# Reshaping a nanobody interface on a bacterial four helix bundle

The target is a bacterial four helix bundle protein, possibly one domain of a longer chain.

Target sequence: MQKFDLEDRTTEFAKRVIRLCKAVPKNSMNNRLIGQVVGSAGSVGANYREANDSLGKKDFVHRLKISRKESKEAIHWLELIAEANPELKTRMNDLFNEAKELRNILSAIIKKVEK

Starting nanobody, numbered sequentially along the chain: EVQLLESGGGLVQAGDSLRLSCAASGRAAQAGATGWFRQAPGKEREFVAAINNIRGSTYYADSVKGRFTISRDNAKNTVYLQMNSLKPEDTAIYYCAAGYIAKYTTYSDPEVYNYWGQGTQVTVSS

Backbone model:
């Protein structure tokens, strides 16, 4: 139906995280978790875009590793949101899978470029 | 769930033509590039051709340049490989792949393709 490049795909991931967070119950624990996951989800795409503006291979790989780190952190925060809000867990499955796919895509690019 | 489905393989004679199709669905349909790879028995998987799904630019292995043409139908999410002047050495399982080609990477690198079809057999007899 529609085509995404990786920049667009990372943005869509962050938008889906924001939509999930709107559905998370408001309390002091969840509010902290929401802040963390929105930050890491947004940083995946931000750092990938910075990598595309890199000044050479080393700079590019450095930025991609930060993007991948942010995707791993997003997975962590999603796991904590699911633990704190078990009723949302099934709804979150596709979002978990997308975060893991982004991590894996970024890992493949890093591996190739480092070699 | 199959996200890339190859079709169009078969048994042909040297000099014949075949057209392979790769139908994409799900997340594979959103990928930035589509490529064809092939693997003959006992050999490593090798790059054949690729197309940038956004800009339409095409890339070919030297062994197939001038004989094979890759093209795309955006409405159908389908990429085609037109194979002309087939040779016995073209005999292989042909795999469709989809992925994201990033800065400092090439279309010929199978490691940057994240989705793979099951393959379709092409056999060229002499």
């Amino acid at each position: 139906m529609q085509k995404f490049d990786l920049e667009d795909r990372t943005t869509e991931f962050a938008k889906r995280v924001i939509r999930l967070c709107k559905a998370v119950p408001k309390n002091s624990m969840n509010n902290r978790l929401i802040g963390q996951v929105v930050g890491s989800a947004g940083s995946v795409g931000a750092n990938y875009r910075e990598a595309n503006d890199s000044l050479g291979k080393k700079d590019f790989v450095h930025r991609l590793k930060i993007s991948r780190k942010e995707s791993k952190e997003a997975i962590h925060w999603l796991e904590l949101i699911a633990e704190a809000n078990p009723e949302l867990k099934t709804r979150m499955n596709d979002l978990f899978n997308e975060a893991k796919e982004l991590r894996n895509i970024l890992s493949a690019i890093i591996k190739k470029v480092e070699k | 769930e199959v996200q890339l489905l190859e079709s169009g393989g078969g048994l042909v004679q040297a000099g014949d033509s075949l057209r392979l199709s790769c139908a994409a669905s799900g997340r594979a349909a959103q990928a930035g590039a589509t490529g064809w790879f092939r693997q003959a028995p006992g050999k490593e998987r090798e790059f054949v051709a690729a197309i940038n799904n956004i800009r339409g630019s095409t890339y070919y292995a030297d062994s197939v340049k001038g004989r094979f043409t890759i093209s795309r139908d955006n409405a159908k999410n389908t990429v085609y490989l037109q194979m002309n002047s087939l040779k016995p050495e073209d005999t292989a399982i042909y795999y469709c792949a989809a992925g994201y080609i990033a800065k400092y990477t090439t279309y010929s690198d199978p490691e940057v393709y994240n989705y793979w079809g099951q393959g379709t057999q092409v056999t060229v007899s002499s």

Every structure and every outcome described here was computed, not measured at the bench, so whether any of these designs really binds is unknown.

## 1. Q30S + K103R + P110E

The first reference was the starting nanobody. In its CDR1, Q30 packed against the target's F4. In CDR3, the side chain of K103 hydrogen-bonded to the backbone of the target's N52 and S54 and lay against F60, while P110 had no steady contact. The candidate changed all three.

It is expected to be a stronger binder, and it became the new reference. S30 still met F4, and E110 still touched nothing steadily. R103 kept the lysine's contacts and added packing on N52 and a hydrogen bond to S54. Arginine's larger polar group probably helped, though the three mutations were not separated.

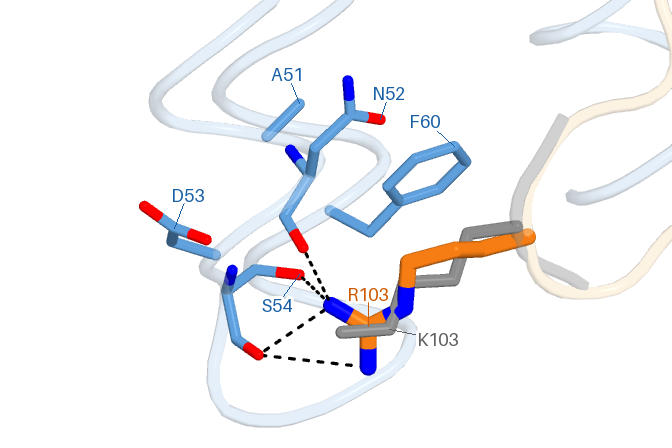
K103R near the target's N52, S54 and F60, with the old side chain in gray, the new one in orange and the target's residues in blue. Each close-up shows one of several predicted models, with close polar atoms joined by dashes; the text counts only contacts that most of the models share.

## 2. R27H + Y100W + Y104L

In CDR1, R27 formed salt bridges with the target's D94 and E98. In CDR3, Y100 packed on D5, L6 and I105 and hydrogen-bonded to R9, while Y104 packed on G56, K57, F60 and V113 and hydrogen-bonded to the backbone of K57. This candidate replaced all three residues.

Predicted binding is much weaker, so the reference stayed. The model settled on no reliable placement, leaving no new contacts to describe. One likely factor is that leucine cannot form the hydrogen bond made by the Y104 side chain, but the share of each mutation is unknown.

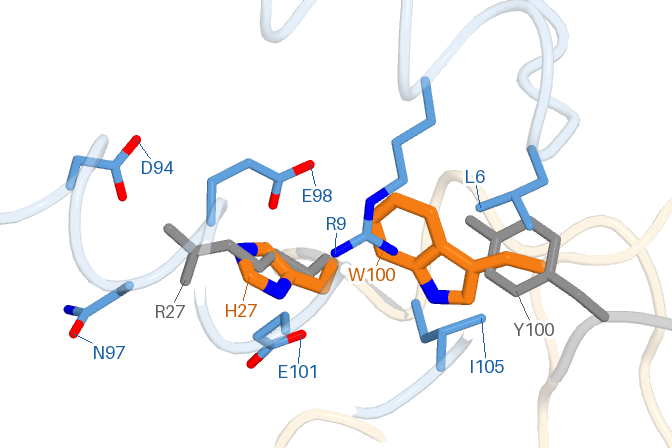
Y100W and R27H laid onto the earlier design's pose, near the target's L6, R9, D94, E98 and I105.

## 3. A102F

A102, in CDR3, made a small contact with the target's I109, a helix residue. The single mutation A102F put a large aromatic ring in place of a methyl group.

The mutation is predicted to be strongly deleterious, and the reference was kept. No dependable pose emerged for the complex. Size is the plainest explanation: the space beside I109 may be too tight for a phenylalanine.

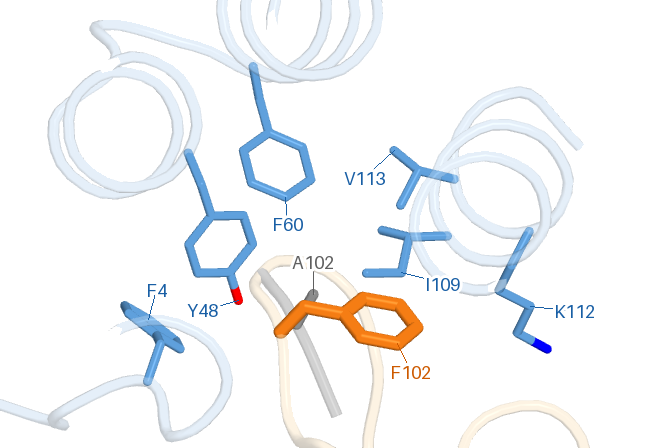
A102F near the target's Y48, F60, I109 and V113.

## 4. I54D + Y100Q + R103M

I54, in CDR2, packed on the target's D5. Y100 held D5, L6, R9 and I105, and R103 hydrogen-bonded to S54 and to the backbone of N52 and S54. All three were changed together.

Predicted affinity falls sharply, and the candidate was set aside. D54 now sat near D5, acid against acid. Q100 still packed on L6 and I105 but lost the hydrogen bond to R9, and M103 packed on F4, N52 and F60 without any hydrogen bonds. The lost polar contacts and the like charges probably all contributed, in proportions that cannot be told.

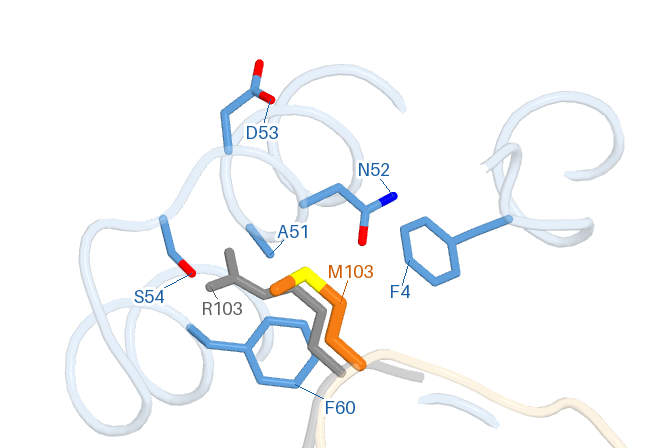
R103M near the target's F4, N52, S54 and F60.

## 5. S30Q + Y100K + R103Q

This candidate restored glutamine at position 30, where S30 touched the target's F4. It also replaced Y100, with its packing and its hydrogen bond to R9, and R103, with its hydrogen bonds around N52 and S54.

It is expected to be a far weaker binder, and the reference did not change. The interface was not modelled with confidence, so the new side chains cannot be assigned contacts. Lysine at position 100 would bring a positive charge towards the target's R9, a plausible but unisolated cause.

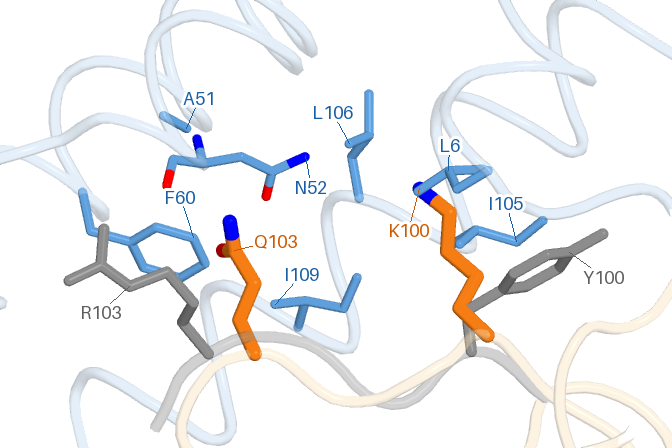
R103Q and Y100K laid onto the earlier design's pose, near the target's L6, N52, F60 and I105.

## 6. Y115F

Y115, late in CDR3, hydrogen-bonded to the target's R9 and E101 and packed on E101. Y115F removes only the hydroxyl group.

Even so, the mutation is predicted to be strongly deleterious, and the reference stood. F115 still packed on E101, but both hydrogen bonds were gone. Elsewhere, R27 lost its salt bridge with D94 and S30 its contact with F4, while Y100 gained packing on R9. Because this was a single mutation, the missing hydroxyl is the likely origin of the loss.

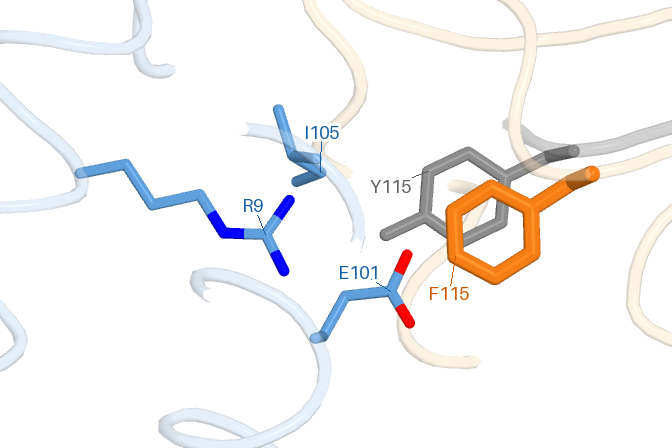
Y115F near the target's R9, E101 and I105.

## 7. I54T + Y104F + D109S

I54 packed on the target's D5. Y104 combined packing on G56, K57, F60 and V113 with a hydrogen bond to the backbone of K57. D109, in CDR3, formed a salt bridge with K112. The candidate altered all three.

Predicted binding is much weaker, and nothing was carried forward. T54 made only a marginal contact with F4. F104 kept all the packing but lost the hydrogen bond, and S109 kept a hydrogen bond to K112 but not the salt bridge. Lost polar and charged contacts are a reasonable explanation, with no single mutation identified.

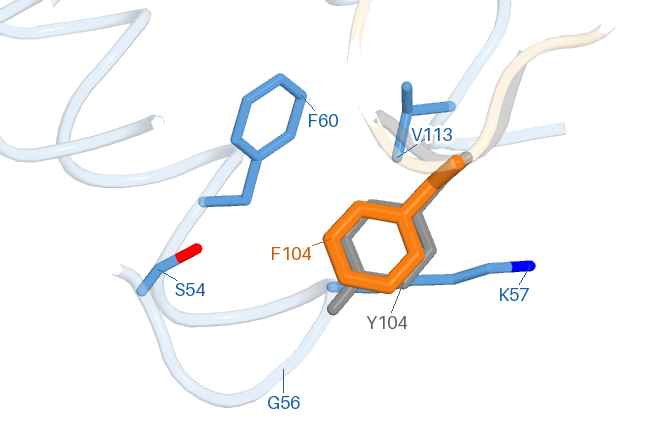
Y104F near the target's G56, K57, F60 and V113.

## 8. R103Q + Y104L + Y115F

Three CDR3 residues changed here: R103, bonded around the target's N52 and S54; Y104, packed on F60 and V113 and bonded to the backbone of K57; and Y115, bonded to R9 and E101.

The candidate is expected to bind far more weakly, so the reference remained in place. No trustworthy pose was found. Y115F had already been strongly deleterious alone, and may account for much of this result; what the other two added cannot be read from it.

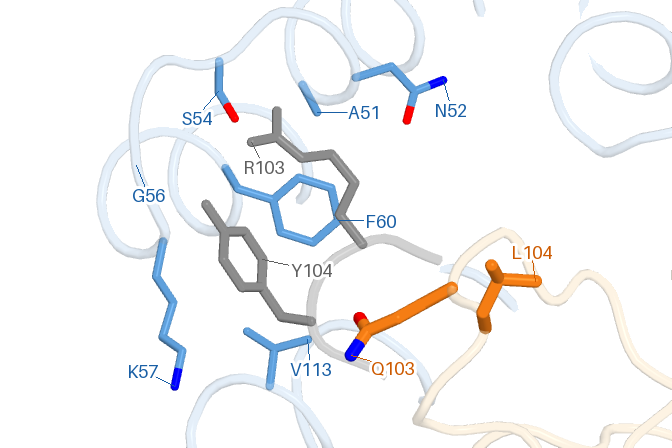
R103Q and Y104L laid onto the earlier design's pose, near the target's N52, S54, K57 and F60.

## 9. I54H + R103H + Y104H

This candidate placed histidine at three positions: I54, which packed on the target's D5; R103, with its hydrogen bonds around N52 and S54; and Y104, which packed on G56, K57, F60 and V113.

Predicted affinity drops by a large margin, and the reference was retained. The modelled complex was too uncertain to yield contacts. Histidine is smaller than arginine and mostly uncharged at neutral pH, so it is probably a poor stand-in at position 103, though the effects were not separated.

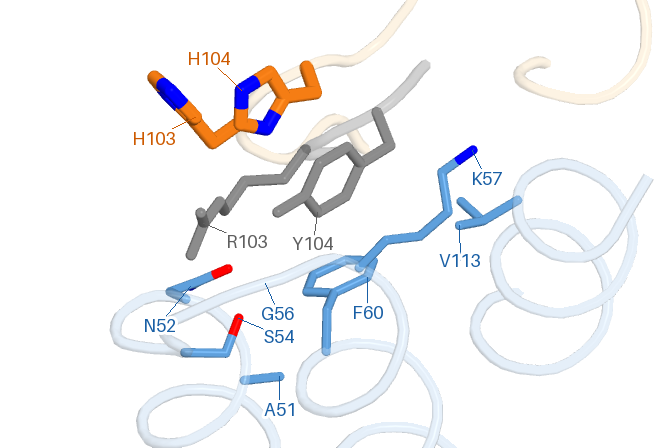
R103H and Y104H laid onto the earlier design's pose, near the target's N52, S54, K57 and F60.

## 10. G32E

G32, in CDR1, came only marginally near the target's F4. G32E gave this position a long, acidic side chain.

The mutation is predicted to be beneficial, and the candidate became the new reference. E32 formed a backbone-to-backbone hydrogen bond with F4 and packed on D5. A29 gained contact with M1, and Y100 with R9, while R27 lost its contacts with D94 and N97. The firmer hold on F4 may explain the gain, since an acid beside D5 is no obvious advantage.

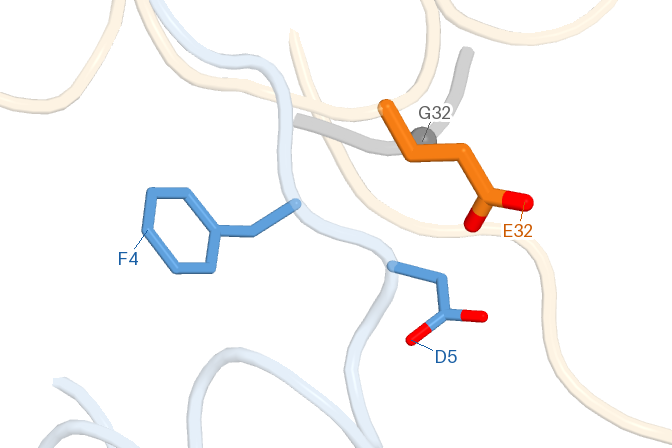
G32E near the target's F4 and D5.

## 11. T34M + N53Q + T106S

T34 in CDR1 and T106 in CDR3 had no steady contact with the target, while N53 in CDR2 packed on K3. All three were replaced.

The combination is predicted to be neutral, and the reference was not updated. M34 and S106 still had no steady contact, and Q53 packed on K3 as asparagine had. An unchanged set of contacts fits an unchanged prediction, though small opposing effects could be hidden.

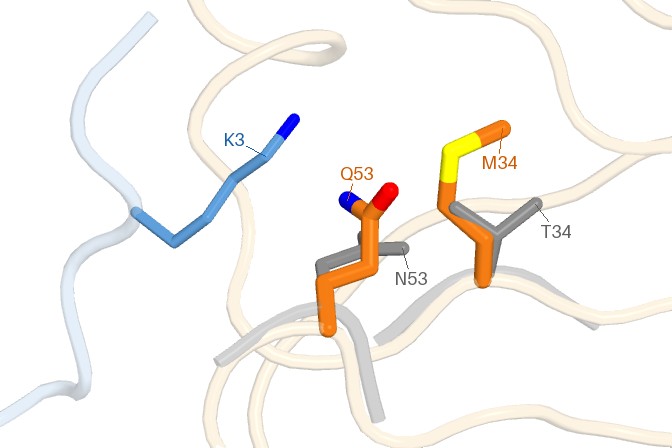
N53Q and T34M, with the target's K3.

## 12. N114G

N114, in CDR3, packed on the target's I105, a helix residue. N114G removed its side chain.

The candidate is expected to be a weaker binder, and the reference held. G114 had no steady contact with the target. R27 also lost its packing on R9, while R103 gained packing on N52. The likeliest reason is simple: without a side chain, position 114 no longer covers I105.

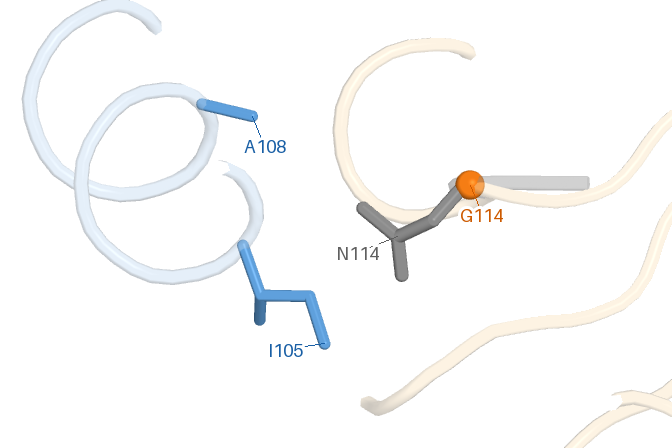
N114G near the target's I105 and A108.

## 13. A31V + Y100W + I101V

A31 in CDR1 lay at the edge of contact with the target's K3 and F4, and I101 in CDR3 was similarly marginal to Y48. Y100 packed on D5, L6, R9 and I105 and hydrogen-bonded to R9. The candidate changed all three.

Predicted binding is much weaker, and the reference carried on unchanged. W100 kept the packing and hydrogen-bonded to the backbone of F4, but lost the bond to R9. V31 stayed marginal, and V101 had no steady contact. The lost R9 bond may matter, but the mutations came together.

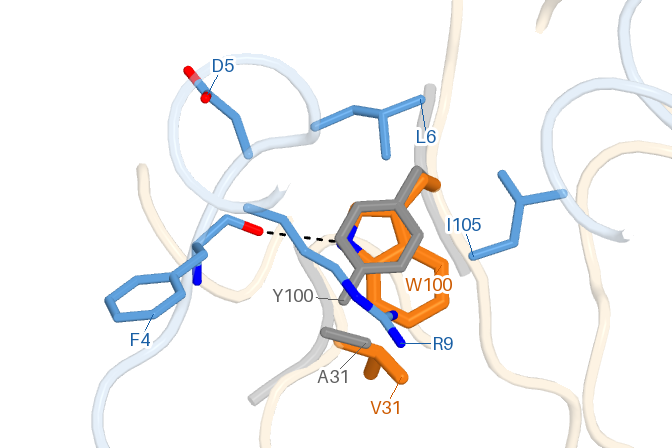
Y100W and A31V near the target's F4, D5, L6, R9 and I105.

## 14. N53Q + T106S + V112I

N53Q and T106S returned, this time without T34M and joined by V112I. In the reference, N53 packed on the target's K3, while T106 and V112, both in CDR3, had no steady contact.

Predicted affinity rises, and this candidate became the new reference. Q53 still packed on K3, and neither S106 nor I112 gained a steady contact. R103, however, now hydrogen-bonded to the backbone of A51 and packed on N52. These changes may reflect a small shift in CDR3; the contacts do not show which mutation was responsible.

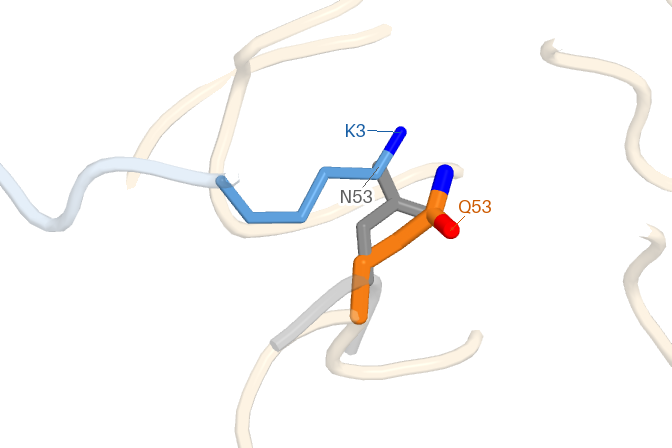
N53Q near the target's K3.

## 15. A29Q + Y100W + D109T

A29, in CDR1, packed on the target's M1 and made a hydrogen bond to K3 through its own backbone. Y100 packed on four residues and bonded to R9, and D109 formed a salt bridge with K112. All three were substituted.

The candidate is expected to be a weaker binder, and the reference stayed. Q29 kept A29's contacts. W100 bonded to the backbone of F4 but lost I105 and the bond to R9, and T109 only packed on K112. E111 also lost its salt bridge with K115. Uncharged threonine cannot replace aspartate's salt bridge, a probable part of the loss.

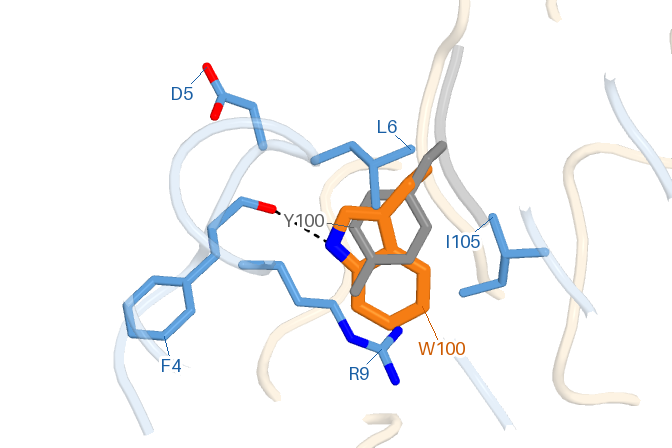
Y100W near the target's F4, D5, L6, R9 and I105.

## 16. A102M

A102 still packed on the target's I109. A102M put a longer, flexible hydrophobic side chain there.

The mutation is predicted to be deleterious, and the reference was unchanged. M102 actually touched more of the target, reaching L6, Y48 and I109, and T105 and I112 gained contact with I109. R103, though, lost its hydrogen bond to the backbone of A51. Extra contacts do not explain a weaker prediction; the added bulk may have disturbed its surroundings.

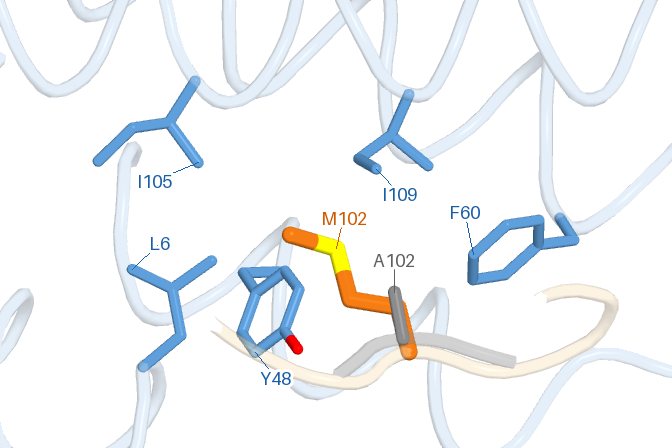
A102M near the target's L6, Y48, F60 and I109.

## 17. E32D

E32 made a backbone-to-backbone hydrogen bond with the target's F4 and packed on D5. E32D keeps the negative charge on a side chain one carbon shorter.

Predicted binding is weaker, so E32 was retained. D32 still packed on D5, but the backbone bond to F4 was lost, along with I54's packing on F4. Since the charge is the same, the shorter side chain is the likely root of the difference.

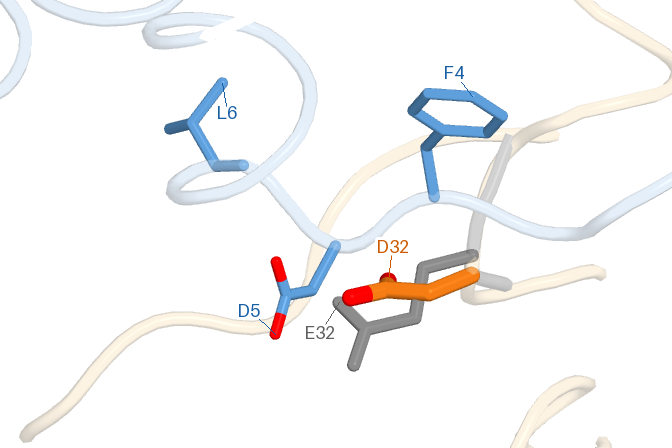
E32D near the target's F4, D5 and L6.

## 18. S30R

S30 packed on the target's M1 and shared a backbone-to-backbone hydrogen bond with F4. S30R introduced a long, positively charged side chain.

The mutation is predicted to be neutral, and the reference remained. R30 kept both contacts, and R27 gained a salt bridge with D94 without a visible benefit. The backbone bond does not depend directly on the side chain, which may be why the position tolerated the change.

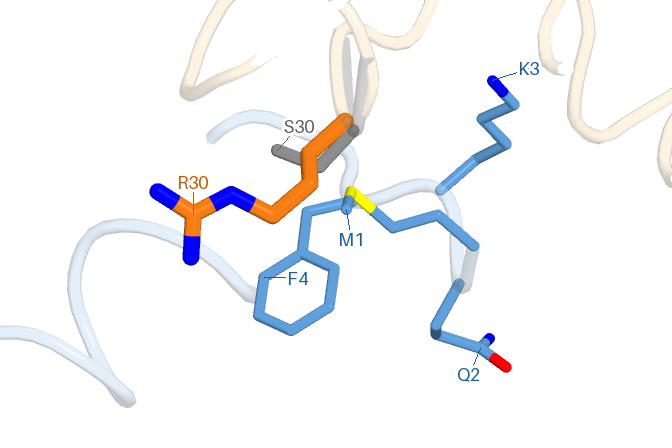
S30R near the target's M1, K3 and F4.

## The final design

The best design was the candidate from section 14. It carries Q30S, G32E, N53Q, K103R, T106S, P110E and V112I, and is expected to be a much stronger binder than the starting nanobody.

Final sequence: EVQLLESGGGLVQAGDSLRLSCAASGRAASAEATGWFRQAPGKEREFVAAINQIRGSTYYADSVKGRFTISRDNAKNTVYLQMNSLKPEDTAIYYCAAGYIARYTSYSDEEIYNYWGQGTQVTVSS

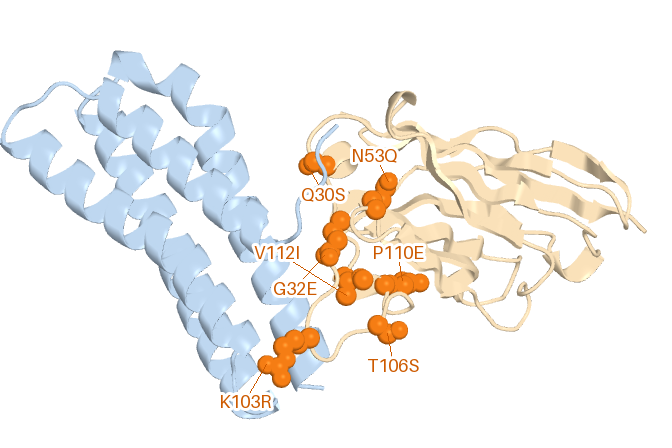
The whole final complex, with the target in pale blue, the binder in pale orange and the side chains that differ from the start as orange spheres.

## What this target wants from a binder

The predictions favor a CDR3 that combines snug packing with precise polar contacts. Position 115 gives the clearest lesson: it needs tyrosine, whose hydrogen bonds reach the target's R9 and E101, because phenylalanine alone cost a great deal. Position 102 should stay small, as both phenylalanine and methionine weakened the prediction. Position 114 needs a side chain to cover I105.

Other lessons rest on combined mutations. Tyrosine at 100, facing D5, L6, R9 and I105, was never improved by tryptophan, glutamine or lysine. Tyrosine at 104 suits the patch around K57, F60 and V113, and arginine at 103 suits the polar backbone around N52 and S54. Aspartate at 109 pairs with K112, and every candidate without it was weaker. Replacing I54 with a polar or acidic residue also always accompanied a large loss.

At the edge, CDR1 meets the start of the target chain. Glutamate at 32 is favored over both glycine and aspartate, while position 30 accepts serine or arginine equally. Glutamine at 53 keeps the contact with K3, but its own value is unproven.

The things to avoid are bulk beside I109, acid added near D5, and the loss of a polar group that already has a partner. More contacts alone did not guarantee a stronger prediction.